# A Nanobody Against a PemK/MazF Toxin

A lysine on one of the target's helices meets the binder's CDR2 loop, where a tryptophan lies against it and an aspartate pairs with its charge. The target is a PemK/MazF family toxin of a type II toxin-antitoxin system from an unclassified Cenarchaeum, and the binder is a 120-residue nanobody.

Target sequence: MLPFPFYDLQRRKARPAIIMSNDKYNERSEDVVAVPLTSNLWPSEYSMPVTSLDMEYGELVMDSNVRIDKVFSVEKRIISRRIGRVDKKTHTAIRKLLFAFTK

Starting nanobody: QVQLQESGGGLVQAGGSLRLSCAASGSISDDNRMGWYRQAPGKQRELVAHSWDDGKTRYADSVKGRFTISRDNAKNTVYLQMNSLKPEDTAVYYCNAIIISAERGLAQYWGQGTQVTVSS

Computed backbone of the complex, before any changes:
């Protein structure tokens, strides 16, 4: 799983997101499914705080919340670049929160 | 539900050591991450270190090699051993816990903070 920016046309700047869809889906689809990162650190049971310390490799520009409740589909062609990968513990936590969110 | 109580702060000379403790009251049976943030006057709160319940740890670059986080899961207590303290380590240190439940989502808790002052 890799965090990566995606483009926000209204603000004309990239926003990071973590791809949550699996490799089989990603290879066969024009889209991926992701959860976005925001600099709004307001606490929520469906947001996960992450920092650069939670990255296996790569860097976050700033401390962020992963908004599990804002899961979305995005076309692969508008993904600007990959910035890195969150570590396994953080990824597992996000998957667990996604499960909690959908039950 | 969960309350966090820090202890161990105080005044220490540069080069000295302190050990912070944070005890969680209440039940923690889910996956959890406990750790320490700090905030100096006029600065934003920053992550110092955290530890997952399985022992995975991470440290801010500014404290690597000097600070060690450890935990006693039986007591729901996390420790921060701070060695080779510098005046720039002066801050209020806050204990933080996040609990991740497939049933209830994420819950986050903060302690009230403990002052660490490092004199030159």
């Amino acid at each position: 799983m890799l965090p990566f920016p995606f483009y926000d046309l209204q603000r004309r700047k990239a926003r990071p997101a973590i791809i949550m869809s699996n490799d089989k889906y990603n290879e066969r689809s024009e889209d991926v499914v992701a959860v976005p990162l925001t600099s709004n650190l307001w606490p929520s049971e469906y947001s996960m705080p992450v920092t650069s310390l939670d990255m296996e490799y790569g860097e976050l520009v700033m401390d962020s919340n992963v908004r599990i409740d804002k899961v979305f589909s995005v076309e692969k062609r508008i993904i600007s670049r990959r910035i890195g990968r969150v570590d396994k513990k953080t990824h597992t936590a996000i998957r667990k929160l996604l499960f909690a969110f959908t039950k | 539900q969960v309350q966090l109580q820090e202890s161990g702060g105080g005044l220490v000379q540069a080069g000295g050591s302190l050990r912070l403790s944070c005890a969680a009251s209440g039940s923690i049976s889910d996956d959890n991450r406990m750790g320490w943030y700090r905030q100096a006057p006029g600065k934003q709160r920053e992550l110092v270190a955290h530890s997952w319940d399985d022992g995975k740890t991470r440290y801010a670059d500014s404290v690597k090699g000097r600070f060690t986080i450890s935990r006693d899961n039986a007591k729901n207590t996390v420790y921060l051993q701070m060695n080779s303290l510098k005046p720039e380590d002066t801050a209020v240190y806050y204990c933080n816990a996040i609990i991740i439940s497939a049933e209830r989502g994420l819950a986050q808790y903060w302690g009230q903070g403990t002052q660490v002052t490092v004199s030159s």

The structures and the direction of every binding change are computed predictions, unconfirmed by measurement. Numbering runs sequentially along each chain rather than following an antibody scheme, and residues belong to the binder unless marked as the target's. Each step is compared with the parent, the best design so far.

## CDR3 and CDR2

Problem: Do Ser101Val and Arg104Glu together do anything to binding at all?

Solution: Yes, they are predicted to weaken it greatly, so the parent stays. In CDR3, Ser101 only grazes target Lys96 and Ala100, and Arg104 grazes target Glu45. The variant cannot be placed reliably on the target, a result these faint contacts do not explain.

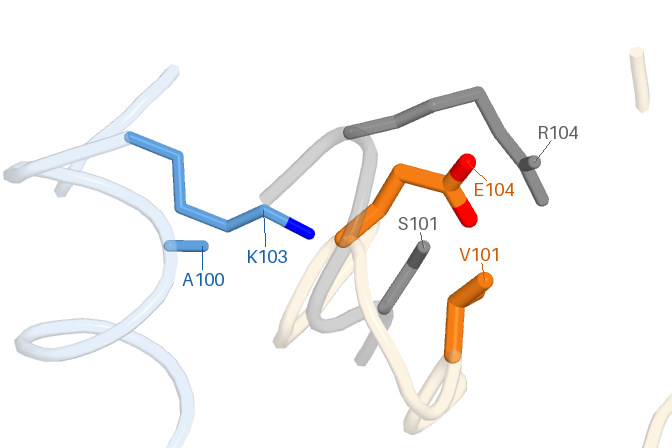
Ser101Val and Arg104Glu, with old side chains in gray, new ones in orange, and target Ala100 and Lys103 in blue. These views use one predicted model apiece and draw its polar contacts as dashes; some don't hold up in repeat predictions, and the text doesn't count them.

Problem: Is this binder improved by Trp52Leu with Ala102Ser?

Solution: It appears not; predicted binding worsens, and both are dropped. Trp52 in CDR2 rests against target Met48 and Lys89, whereas the smaller leucine reaches only the lysine. In CDR3, Ser102 keeps alanine's contact with target Phe99, loses target Lys96 and adds a backbone hydrogen bond with target Ala100. Elsewhere, His50 loses its hydrogen bond to target Asp54, binder Asp54 its salt bridge to target Lys89, and Ile98 its contact with target Met48. Either substitution could be responsible.

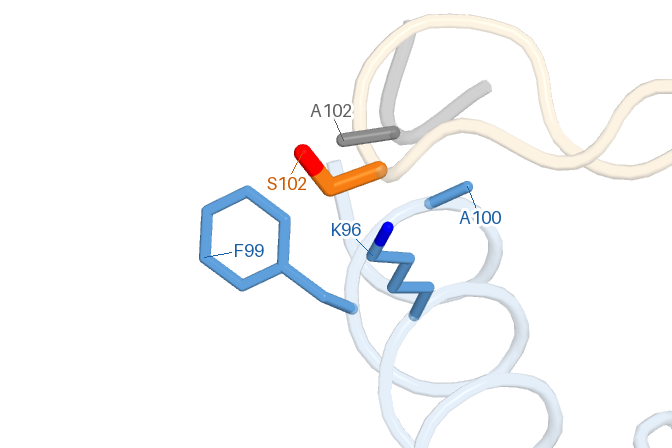
Ala102Ser beside target Lys96, Phe99 and Ala100.

Problem: Judge the Tyr59Arg variant: does binding to the target drop?

Solution: No, it is predicted to climb, and this variant becomes the parent. Tyrosine and arginine alike only brush target Leu53 from this CDR2 position, so direct contacts do not explain the gain. The added positive charge may suit the acidic residues on this side of the site.

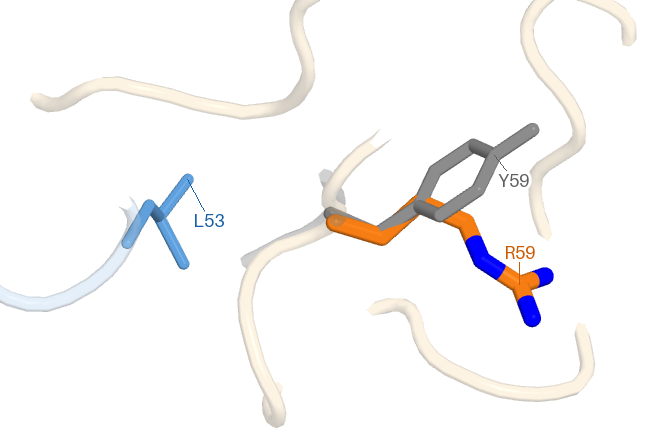
Tyr59Arg near target Leu53.

Problem: Does Trp52Asp disrupt the binder's association with the target?

Solution: Yes, modelled association is severely disrupted, and the parent stands. Aspartate still touches target Lys89 but gives up target Met48. Also lost are the hydrogen bonds from His50 to target Asp54 and from Arg58 to the backbone of target Met55, along with Lys56's contact with target Asp87. An acid beside a lysine sounds attractive, yet no salt bridge forms. Tryptophan's broad ring probably supplies packing that a short, charged side chain cannot.

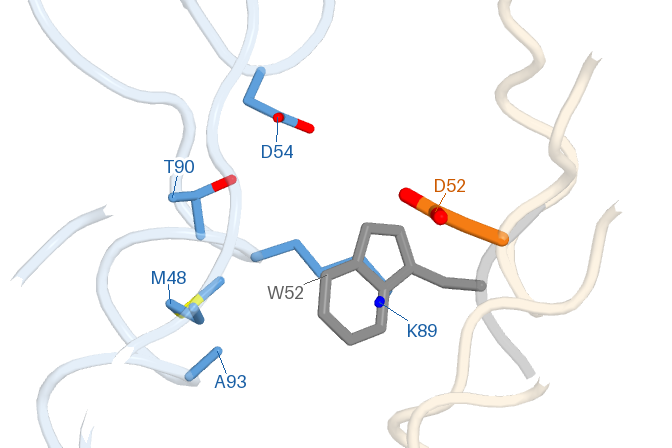
Trp52Asp among target Met48, Asp54, Lys89, Thr90 and Ala93.

Problem: Is the Ala102Thr variant going to bind the target worse?

Solution: No, it is expected to bind better, and Thr102 joins the parent. Both residues lie against target Lys96 and Phe99, so no new partner accounts for the gain. The branched threonine may fill the space beside them more snugly.

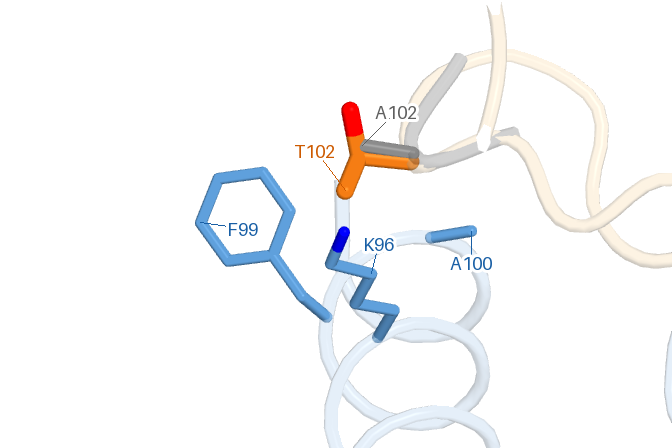
Ala102Thr with target Lys96, Phe99 and Ala100.

## The loops facing the target's lysines

Problem: Is Asp31Gln with Ser101Trp likely to make the binder stickier toward the target?

Solution: No, it is predicted to be far less sticky, and neither is kept. Asp31 in CDR1 forms a salt bridge with target Lys96, while Ser101 skims target Ala100. The variant has no dependable binding arrangement. Losing the charge pair or adding a bulky ring could each be the cause.

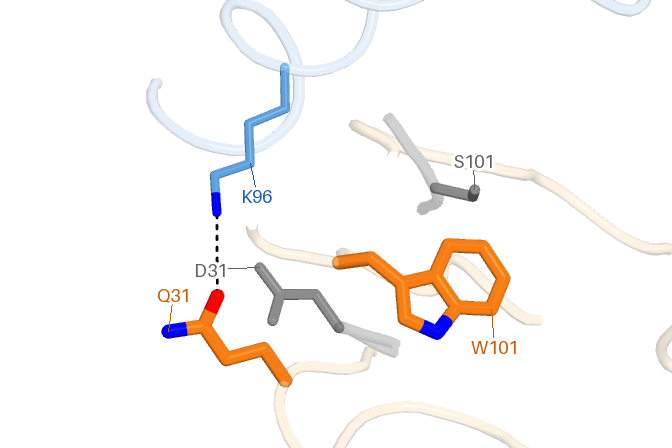
Asp31Gln and Ser101Trp with target Lys96.

Problem: Does pairing Trp52Tyr with Thr102Glu do anything to binding?

Solution: Yes, computed binding weakens sharply, and the parent is retained. In the parent, Trp52 meets target Met48 and Lys89, and Thr102 meets target Lys96 and Phe99. The variant's placement is too uncertain to read contacts from. A smaller ring, or a charge beside the target's phenylalanine, might be at fault.

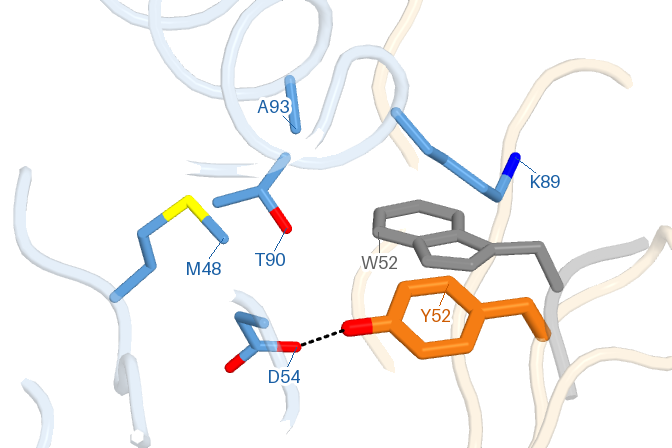
Trp52Tyr near target Met48, Asp54, Lys89, Thr90 and Ala93.

## Along CDR3

Problem: Is the binder improved by Leu106Ala?

Solution: It appears not; predicted binding hardly changes, so the parent remains. Alanine gives up leucine's contact with target Met48 but still lies against target Glu45 and Leu97. The backbone hydrogen bond with target Glu45 also survives. Such a bond needs no long side chain, which may explain the tolerance.

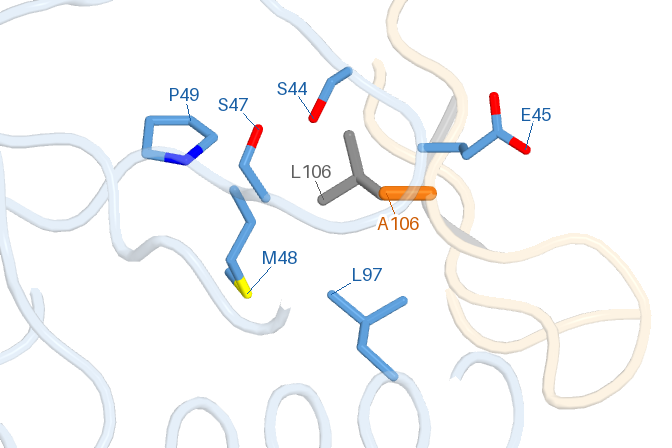
Leu106Ala with target residues including Glu45, Met48 and Leu97.

Problem: Consider Gln108Ala: does binding drop?

Solution: Yes, it drops steeply in the prediction, and glutamine stays. Both side chains make only glancing contact with target Pro43 and Pro49, while elsewhere Lys56 loses its contact with target Asp87. That hardly explains so large an effect. Gln108 may help hold CDR3 in shape.

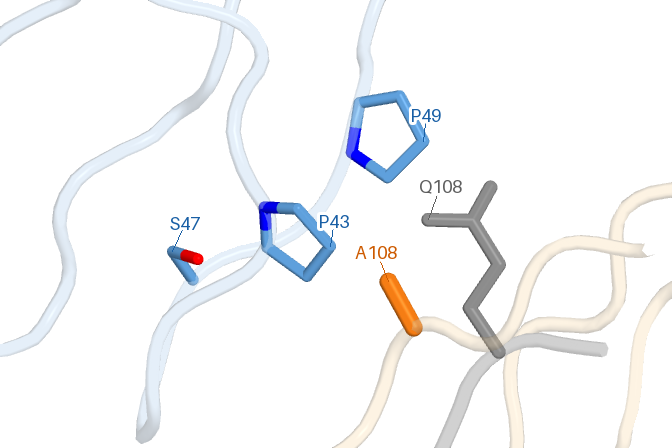
Gln108Ala near target Pro43, Ser47 and Pro49.

Problem: Does Ser101Asp disrupt association with the target?

Solution: No, modelled association is essentially unaffected, and the substitution is not adopted. Aspartate, like serine, scarcely reaches target Ala100, so its charge seems to find nothing to pair or clash with.

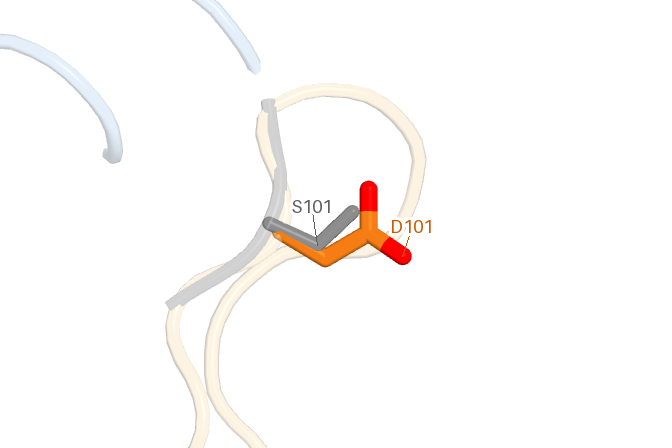
Ser101Asp, with no target residue close enough to draw.

## Across CDR1, CDR2 and CDR3

Problem: Is a variant with Arg33Lys and Leu106Ala going to bind worse?

Solution: No, it is predicted to bind better, and both enter the parent. Lys33 in CDR1 preserves arginine's salt bridge with target Asp54. Ala106 again lets go of target Met48 while keeping its other contacts. His50 trades its hydrogen bond to target Asp54 for contact with target Leu53, and Trp52 also leaves target Met48. Since Leu106Ala alone is neutral, Lys33 probably brings the gain, by itself or in concert with the alanine.

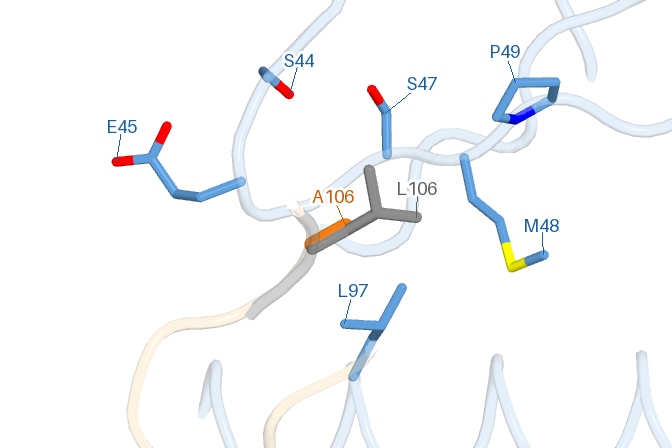
Leu106Ala beside the target's Ser44, Glu45, Ser47, Met48, Pro49 and Leu97.

Problem: Are Trp52Asp and Ile100Met likely to make the binder stickier?

Solution: No, it is expected to be much less sticky, so the parent holds. Trp52 leans on target Lys89, and Ile100 in CDR3 nestles against target Ala93, Lys96 and Leu97. No trustworthy complex emerges for the variant. Trp52Asp alone is very costly in an earlier parent, so the methionine cannot be judged here.

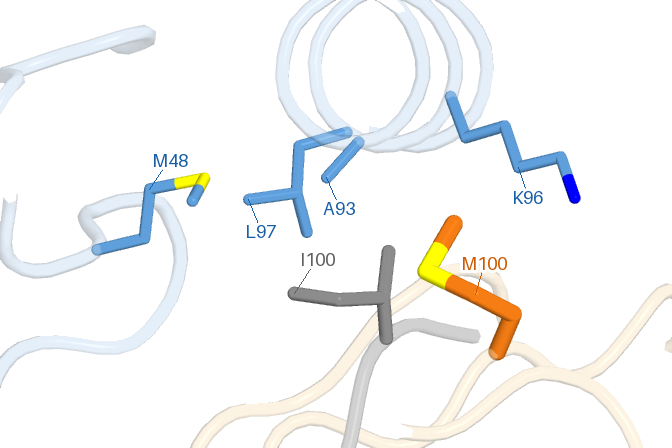
Ile100Met among target Met48, Ala93, Lys96 and Leu97.

Problem: Do Ile98Val and Arg104Tyr do anything to binding at all?

Solution: Not really; the pair is computed to be about neutral and is not carried forward. In CDR3, valine retains isoleucine's nonpolar contact with target Pro49, and Tyr104, like arginine, merely grazes target Glu45. A slightly shorter branched side chain seems sufficient against the proline.

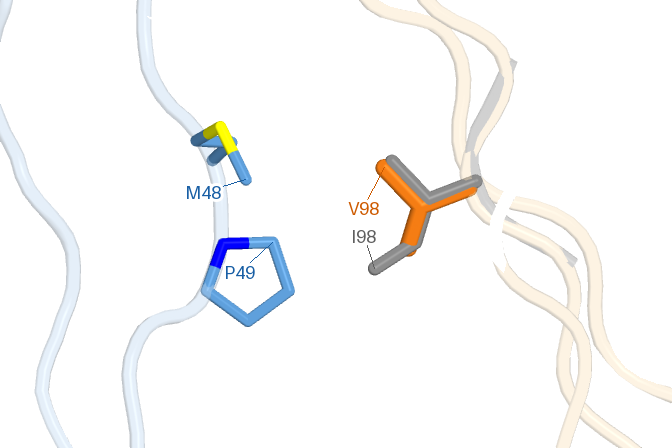
Ile98Val beside target Met48 and Pro49.

Problem: Does Asp53Asn improve this binder?

Solution: Apparently not; predicted binding stays about level, and the parent is unchanged. Asp53 in CDR2 has a salt bridge with target Lys89, which neutral asparagine barely reaches. Asp31 gains its own bridge to that lysine, though it stops packing against target Lys96. One acid may be covering for another.

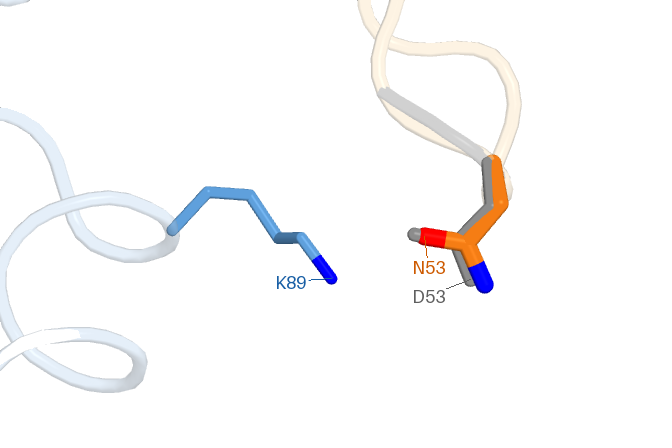
Asp53Asn next to target Lys89.

Problem: Judge Lys33Gly with Thr102Gly: does binding drop?

Solution: Yes, predicted binding falls a long way, and both are discarded. Glycine removes the side chain that pairs with target Asp54 and the one that rests on target Lys96 and Phe99. The variant cannot be positioned with confidence. Lost contacts and looser loops are both plausible causes.

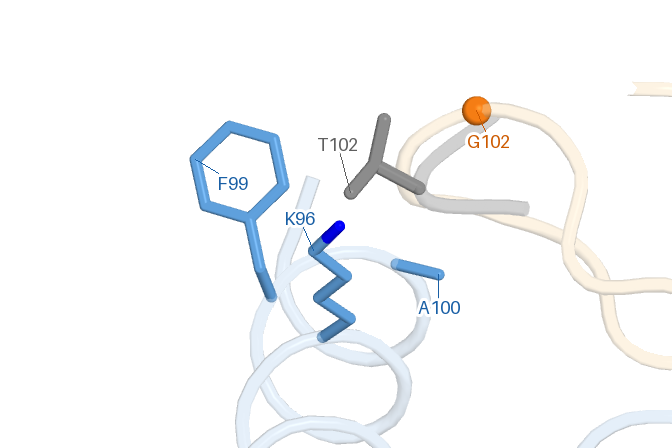
Thr102Gly, with the variant laid onto the parent's pose, near target Lys96, Phe99 and Ala100.

Problem: Do Arg58Asp and Ala106Pro disrupt the association?

Solution: Yes, modelled association is badly disrupted, and the parent is kept. Arg58 in CDR2 forms salt bridges with target Glu56 and Asp87, hydrogen-bonds to the backbone of target Leu53 and Met55, and lies against that leucine. Ala106 touches target Glu45 and Leu97 and shares a backbone hydrogen bond with the glutamate. The variant's contacts are unknown because its placement is uncertain. Aspartate would face like charges, and proline has no backbone NH to donate, so either could do harm.

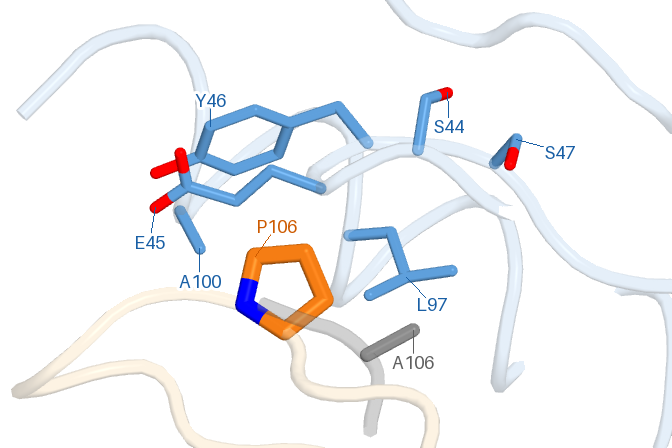
Ala106Pro with target residues including Glu45, Tyr46 and Leu97.

## The whole interface

The best design carries Arg33Lys, Tyr59Arg, Ala102Thr and Leu106Ala. It is predicted to bind far better than the starting nanobody, with a confidently modelled interface.

Final nanobody: QVQLQESGGGLVQAGGSLRLSCAASGSISDDNKMGWYRQAPGKQRELVAHSWDDGKTRRADSVKGRFTISRDNAKNTVYLQMNSLKPEDTAVYYCNAIIISTERGAAQYWGQGTQVTVSS

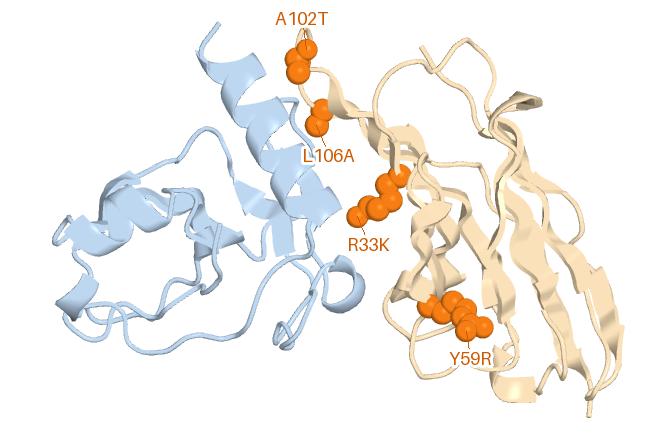
The final complex, with the target in pale blue, the binder in pale orange and side chains that differ from the start as orange spheres.

The predictions favor complementary charges around a nonpolar patch. Positive side chains at 33 and 58 meet target Asp54, Glu56 and Asp87, while acids at 31, 53 and 103 meet target Lys96, Lys89 and Lys103, though the acid at 53 appears dispensable.

For packing, they favor tryptophan at 52 and threonine at 102, alongside branched nonpolar residues at 98 and 100. Alanine suffices at 106, where the backbone makes the hydrogen bond. Arg59 and Gln108 are also favored, despite scarcely touching the target.

They argue most directly against aspartate at 52 and alanine at 108. Glycines at 33 and 102, an acid at 58, proline at 106, and valine or tryptophan at 101 also call for caution, although each appears only alongside another substitution.